Designing a minibinder against a RelE family toxin

The target is the RelE family toxin component of a toxin-antitoxin system from Enterobacteriaceae.

Target sequence: MSFRPQPEPTPKTLIESPDKGDLIQKTGGLRKVRMATGNQGKSGSARVIYFLATAEVIYLVMAYPKSTKDSLTDAEKAALKTLTQQLKDEV

Starting binder sequence: SIAEEIAKEYGLPMLKIDLSPPEGESAEELEKRLIAEAKKQIDANPNLSPEEKARYFRILKKFVESTAPKRVESKKNGEPPPFLILAPLPLKRQ

The two are predicted to dock like this:
Amino acid sequence: MSFRPQPEPTPKTLIESPDKGDLIQKTGGLRKVRMATGNQGKSGSARVIYFLATAEVIYLVMAYPKSTKDSLTDAEKAALKTLTQQLKDEV
Amino acid sequence: SIAEEIAKEYGLPMLKIDLSPPEGESAEELEKRLIAEAKKQIDANPNLSPEEKARYFRILKKFVESTAPKRVESKKNGEPPPFLILAPLPLKRQ
Repeated sequence: MSFRPQPEPTPKTLIESPDKGDLIQKTGGLRKVRMATGNQGKSGSARVIYFLATAEVIYLVMAYPKSTKDSLTDAEKAALKTLTQQLKDEV
Repeated sequence: SIAEEIAKEYGLPMLKIDLSPPEGESAEELEKRLIAEAKKQIDANPNLSPEEKARYFRILKKFVESTAPKRVESKKNGEPPPFLILAPLPLKRQ
């Protein structure tokens, strides 16, 4: 019996398990997940912000390097909450 | 960018709208420019159905109208993210 480590997060991983991302307070239900970056052998992580709108669709909302931004500000969260309210209204 | 890499890897339609106002742009000027940019990008996207184009425009227009004054004020006090990505990522292939 062998232990299988979880692979680095990718868009395919997100599609297969969309509820694994952490909920972000004050955003109306946005989630965050870390994703590996770099097609040219550079290693790094991006924070990807998304909204799990239905069982059939996710909206990618933002992405930024973790090295440049640790967390969303309250102003950013309030602006994104407006977006999630509009996304909810259209589902 | 990272969002562009993700969208390209999966072949996803992506709307990328720069929310950063130029220096001196009023909230009204920002609103008009972003709505026009959203319409231009949505209309130009060959992978969106007419229903999707209408839906995304409604979402982006309401978002822009709701947030333009706060975006101008936030730039003066701190940095919001420089762009908004709106890329539907389907959970089913069929």

Every structure here is a prediction, and every binding outcome is inferred from those structures rather than measured.

What does L89→F do in the binder's second strand? It is predicted to be neutral, so the starting design remains the template, the best design so far. Phenylalanine keeps the contact with target I15 and the backbone hydrogen bond to target I58, while its packing shifts from I58 to L60. One hydrophobic contact seems to substitute for another.

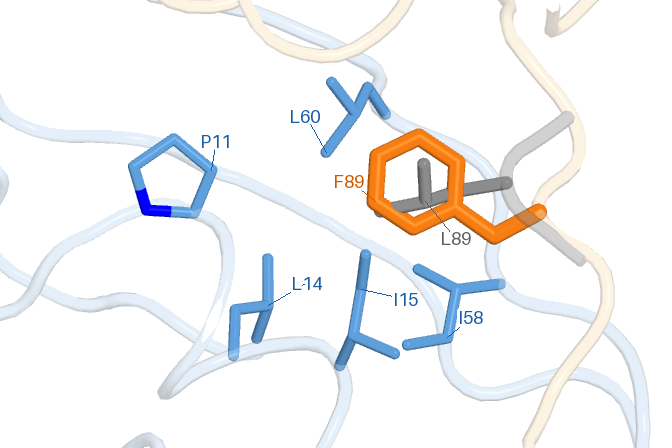
L89→F, with the old side chain in gray, the new one in orange, and target residues including I15, I58 and L60 in blue. Only one of the repeated predictions is pictured each time, with dashes for its possible hydrogen bonds; the description keeps to bonds found in a majority of the models.

How does A3→L/F63→M, in the binder's first and third helices, compare? It ranks about the same and is not kept. Where alanine only grazed target A63, leucine reaches L60, M62 and A63. Methionine retains target L83 but loses T82, and binder Y56 and I85 lose target Y59 and M62, respectively. The gains and losses may cancel.

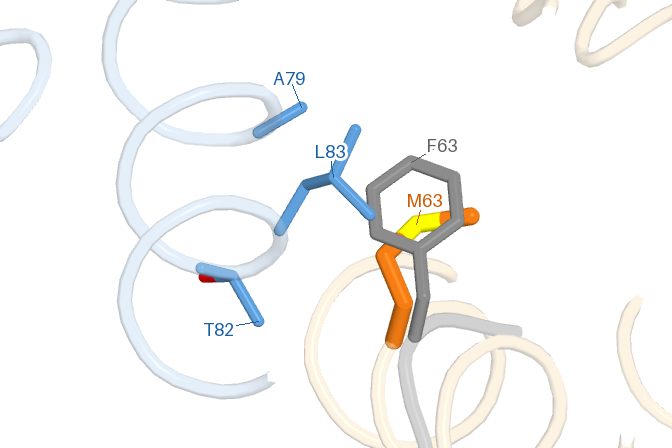
F63→M beside target A79, T82 and L83.

What follows from P90→Y/K92→Y, in the second strand and the loop beyond it? Predicted binding is essentially unchanged, and the template stays. The tyrosines rest against target V57 and E56, replacing marginal contacts, but binder L91 between them loses target A55 and V57. The rings appear mainly to redistribute packing.

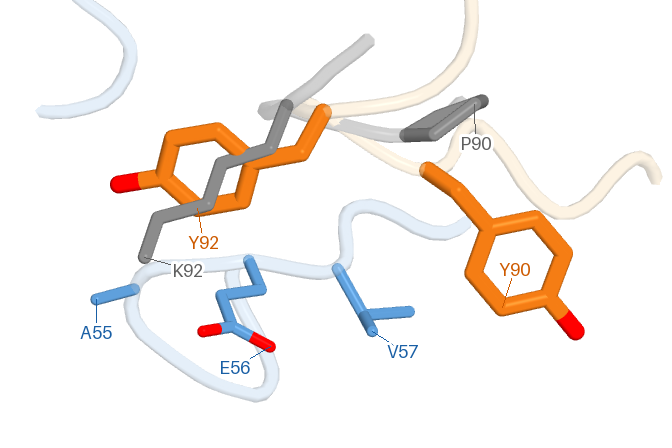
P90→Y/K92→Y near target A55, E56 and V57.

Does I6→F/P81→L, in the first helix and the loop before the second strand, move the ranking? Not appreciably, so neither mutation is retained. Phenylalanine adds target L60 to the existing P11 and M35 contacts, and leucine reaches target M62 and E76 where proline had no steady partner. Binder Y56 loses target Y59, which may offset the added packing.

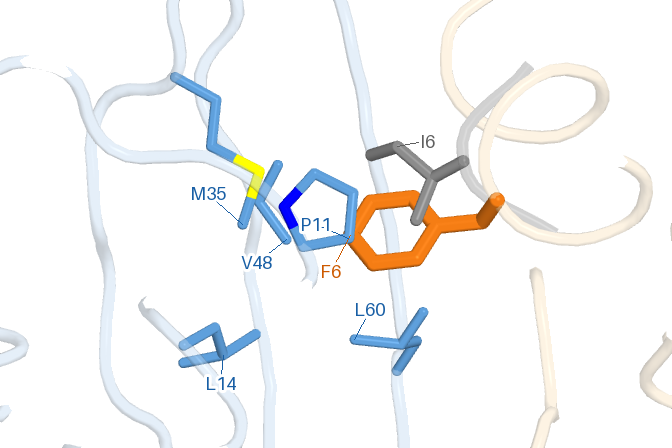
I6→F among target P11, M35 and L60.

What is the effect of I2→A/F63→L in the first and third helices? The pair is predicted to weaken binding and is dropped. In the template, I2 lies against target T37, A46, A63 and P65, and F63 against target T82 and L83. The variant cannot be placed reliably, so its contacts are unknown. Smaller side chains plausibly bury less hydrophobic surface, though either mutation could be responsible.

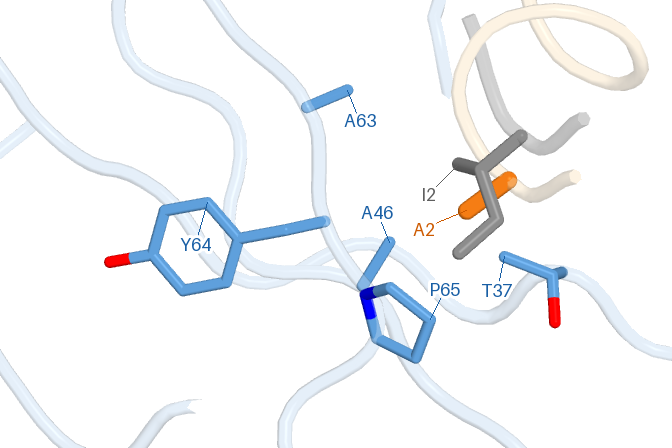
The site of I2→A, with target T37, A46, A63 and P65.

How does Y10→F/A87→R fare in the first helix and second strand? It ranks level with the template, which stays. Losing the hydroxyl removes a hydrogen bond to the target's K12 backbone, while the ring adds target L14, M35 and L60. Arginine gives up alanine's packing and backbone bond with target L60, and binder I85 loses its bond to target V61. New contacts, including binder F83 with target M62 and L80, may compensate for the looser strand pairing.

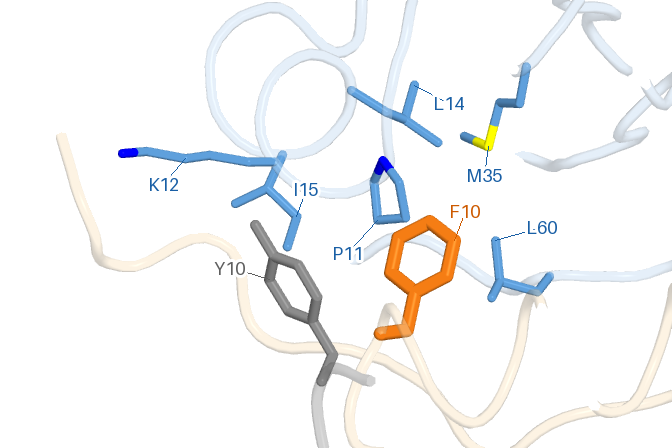
Y10→F with target P11, K12, L14, I15, M35 and L60.

And A87→V alone, at that same strand position? Predicted binding is stronger, and this becomes the template. Like alanine, valine touches target L60 and forms a backbone hydrogen bond with it; elsewhere, binder I2 gains target M35. Valine's branched side chain favors strand geometry and offers more nonpolar surface, so it probably reinforces the existing pairing.

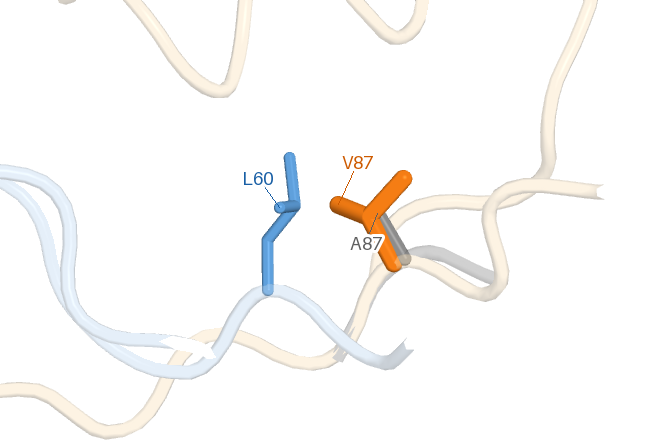
A87→V next to target L60.

What happens with T67→V/E79→R, in the third helix and the loop before the second strand? The design ranks higher, and both mutations carry forward. Valine keeps threonine's contact with target A79, and binder S66 gains target T82. Arginine has no steady partner, where glutamate brushed target T73. Replacing a hydroxyl with a methyl may suit the target's nonpolar alanine, but this round does not separate the mutations.

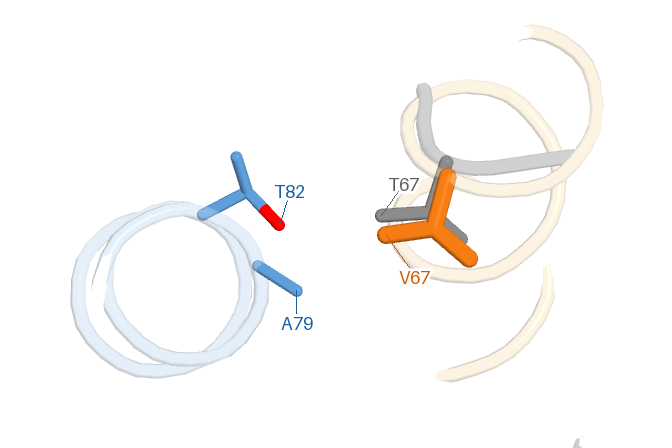
T67→V beside target A79 and T82.

What does P82→F contribute in that loop? It is predicted to be neutral and is not adopted. Proline only skims target M62 and E76, whereas phenylalanine settles against both and reaches A79 and L80. The contacts do not explain why this fuller packing leaves the ranking unchanged.

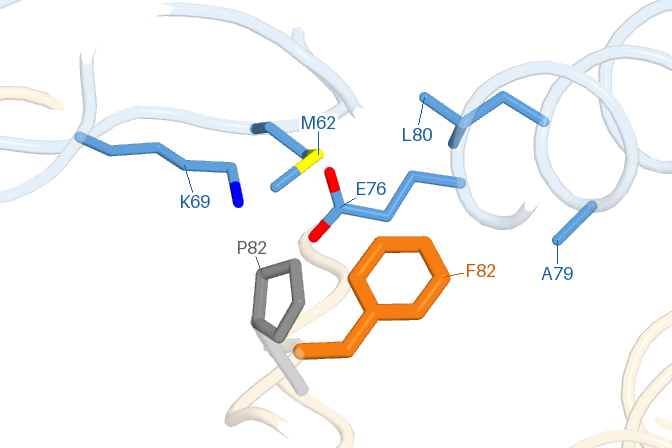
P82→F among target M62, E76, A79 and L80.

How about the loop combination R79→E/P82→F? It is predicted to strengthen binding and becomes the template. The restored glutamate meets target A75, and phenylalanine covers target M62, E76 and A79. Binder F63 and V67 gain target T82 as binder S66 lets go of it, and binder L86 gains target L87. Since P82→F alone was neutral, the return to glutamate appears to matter, either by itself or together with the ring.

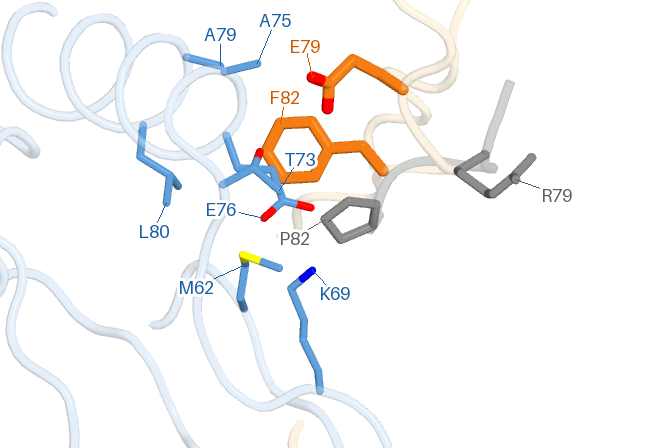
R79→E/P82→F with target M62, T73, A75, E76 and A79.

Does E5→S in the first helix make a difference? The ranking hardly moves, and the template is unchanged. Neither glutamate nor serine holds a steady contact with the target, so the swap apparently leaves the interface alone.

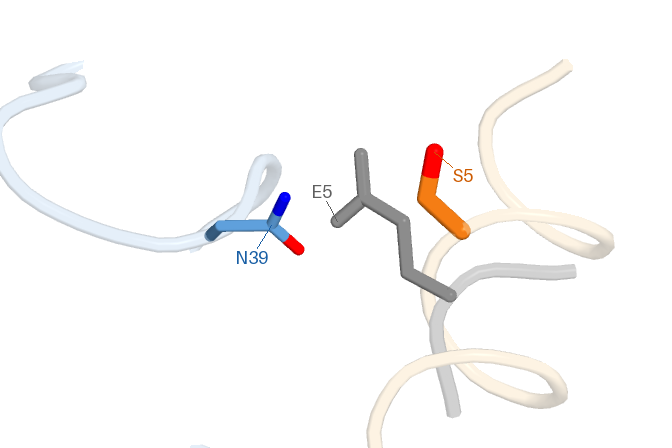
E5→S with target N39.

Where does R58→E/V87→W, in the third helix and second strand, rank? It ranks far worse and is discarded. Template R58 forms a salt bridge with target E90, and V87 pairs with target L60; the variant has no trustworthy bound arrangement. Glutamate could repel target E90, and a rigid tryptophan could crowd the paired strands, but their shares of the loss are unknown.

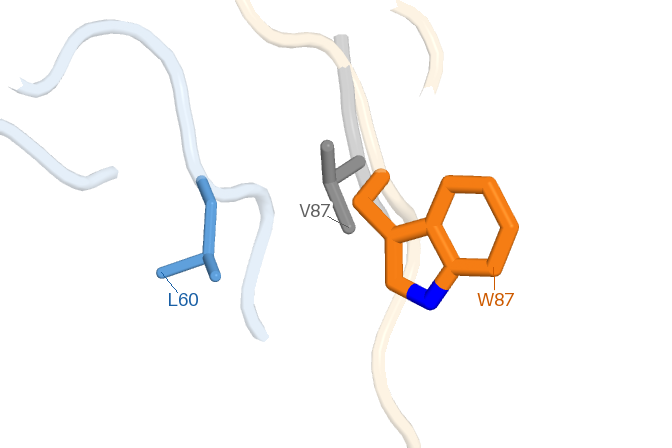
The site of V87→W, with target L60.

What comes of I59→L/K62→S, both in the third helix? Predicted binding is weaker, so the template stands. Leucine retains isoleucine's contacts with target Q86, L87 and E90, but serine scarcely reaches Q86, against which lysine rested. Binder L86 also loses target L87. The shorter reach at position 62, the altered branching at 59, or both may loosen this patch.

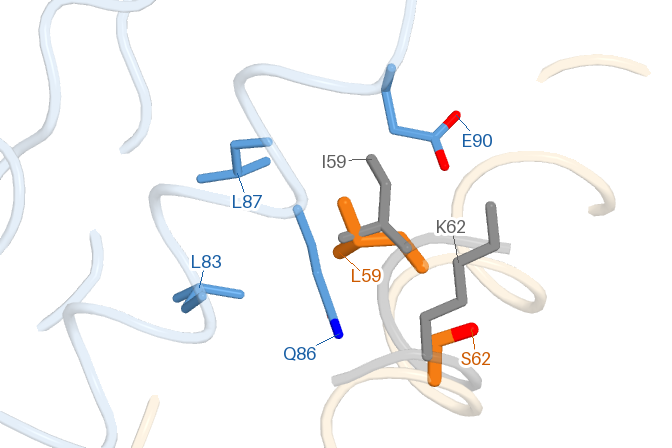
I59→L/K62→S facing target L83, Q86, L87 and E90.

How does the design respond to I59→R/I85→M, in the third helix and second strand? The pair is predicted to be strongly deleterious and is rejected. No dependable complex emerges. In the template, I59 sits against target Q86, L87 and E90, while I85 lies along target L60, V61 and M62. Arginine may bury its charge poorly despite the nearby glutamate, and methionine may support the strand less well than isoleucine.

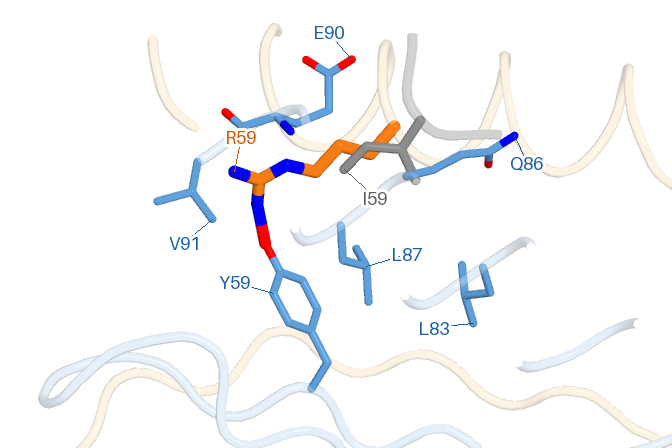
The site of I59→R, with target Y59, Q86, L87 and E90.

What about E5→R/L12→S, in the first helix and the following loop? This design ranks better and becomes the template. Arginine just brushes target A36, where glutamate had no steady contact, and position 12 has no lasting partner before or after. Binder L89 shifts from target I15 to L60. These small changes do not explain the gain, and neither mutation can be credited alone.

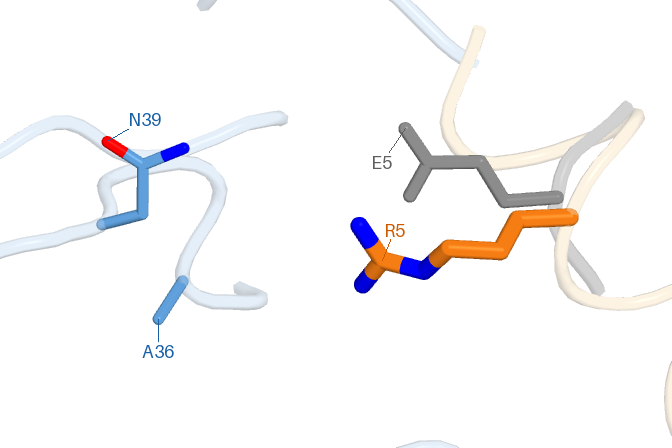
E5→R near target A36 and N39.

What do the loop mutations P22→K/F82→P do together? They are predicted to weaken binding and are not kept. Position 22 has no steady target contact in either form. Proline at 82 gives up the ring's contacts with target M62, E76, A79 and L80, and binder F63 and V67 lose target T82. Removing the ring is the likelier cause, although an indirect effect of P22→K remains possible.

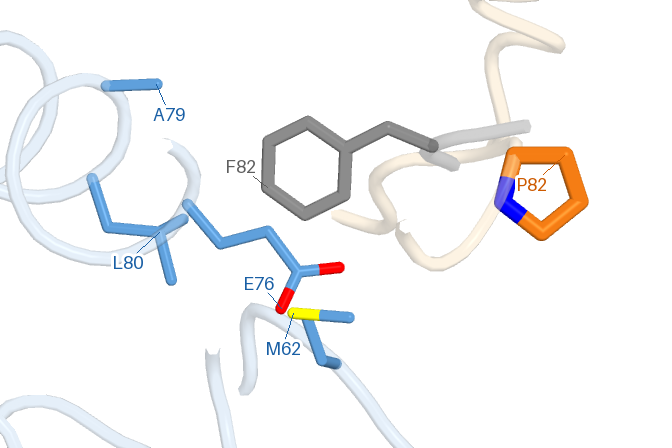
F82→P beside target M62, E76, A79 and L80.

How does V67→H in the third helix compare? It ranks lower, so valine stays. Histidine loses valine's contact with target T82 and finds no steady replacement. Binder A68 now meets target A79 and T82, while binder F82 loses target A79 and binder L84 loses target M62 and L80. The larger, more polar ring seems to fit poorly and disturb nearby packing.

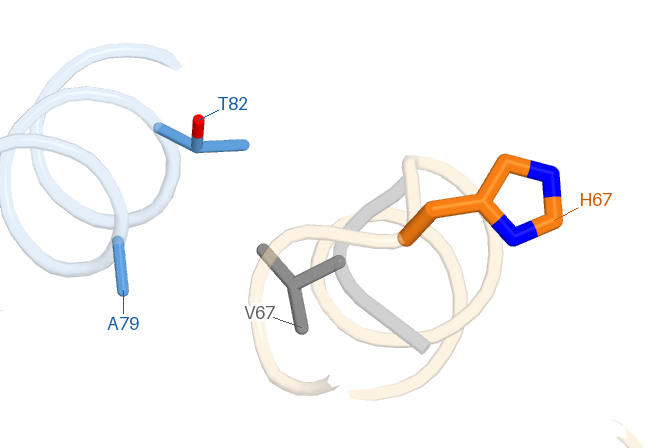
V67→H near target A79 and T82.

What results from F82→G/V87→H, in the loop and second strand? Predicted binding is much weaker, and the template is retained. Glycine only grazes target M62, A63 and Y64, leaving the ring's packing unreplaced, and binder F63 and V67 lose target T82. Histidine preserves the contact and backbone bond with target L60. The missing ring and a more flexible loop could account for the loss, though histidine may also suit the strand less well.

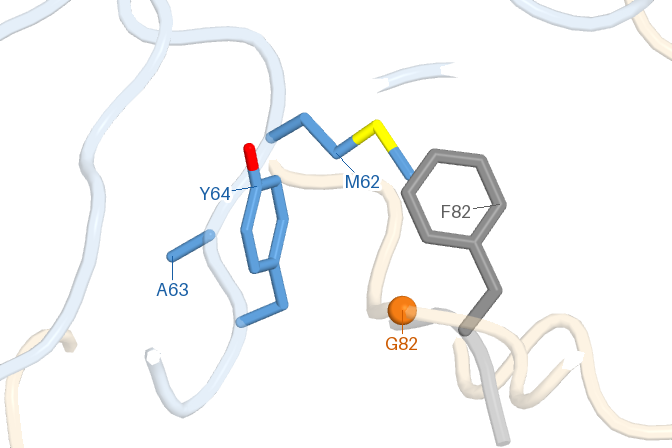
F82→G, with the old binder laid onto the new pose, near target M62, A63 and Y64.

How does I85→W/L89→Y fare within the second strand? It ranks far lower and is set aside. The backbone bonds to target V61 and I58 persist, but tryptophan loses isoleucine's contacts with target L60 and M62. Tyrosine trades target L60 for I15, and binder I2 loses target M35. An earlier template tolerated phenylalanine at 89, which casts suspicion on tryptophan without clearing tyrosine.

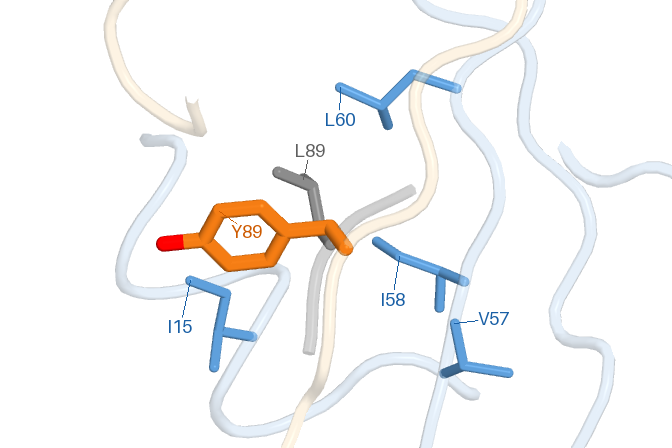
L89→Y among target I15, V57, I58 and L60.

The best design overall carries E5→R/L12→S/T67→V/P82→F/A87→V, with position 79 back at its original glutamate. It ranks far higher than the starting design, and its interface is predicted with confidence.

Final binder sequence: SIAERIAKEYGSPMLKIDLSPPEGESAEELEKRLIAEAKKQIDANPNLSPEEKARYFRILKKFVESVAPKRVESKKNGEPPFFLILVPLPLKRQ

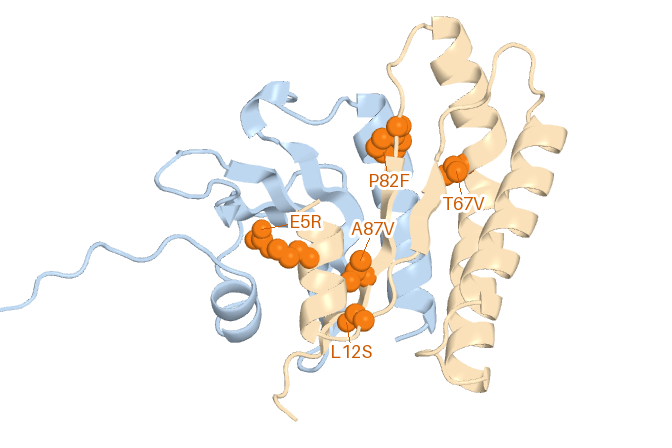
The final complex, with the target in pale blue, the binder in pale orange, and side chains that differ from the start as orange spheres.

The predictions favor a binder whose strand pairs with the target's, through backbone hydrogen bonds from binder I85, V87, L89 and L91 to target V61, L60, I58 and E56, respectively. Branched aliphatic side chains suit this stretch, with valine over alanine at 87 as the one gain isolated in a single-mutation round. Binder L84, L86 and P88 add nonpolar packing. In the preceding loop, the favored combination is phenylalanine at 82, covering target M62, E76, A79 and L80, with glutamate at 79, which hydrogen bonds to target T73 in the final model.

The helices complete the predicted interface. Binder I2, I6 and Y10 supply sizeable hydrophobic surfaces to target P11, I15, M35 and A46. Binder I59, F63 and a compact valine at 67 line the target helix from T82 to E90, while binder K62 reaches target Q86 and binder R58 offers a positive charge to target E90.

The predictions disfavor histidine at 67. From paired mutations, and so less certainly, they also argue against tryptophan or histidine at 87, tryptophan or methionine at 85, removing the ring at 82, reversing the charge at 58, replacing isoleucine at 59, and shortening the side chains at 2 or 62. Extra bulk at binder positions 3, 6, 81, 90 and 92 creates contacts without improving predicted binding in the pairs tried, so each new contact needs weighing against what it displaces.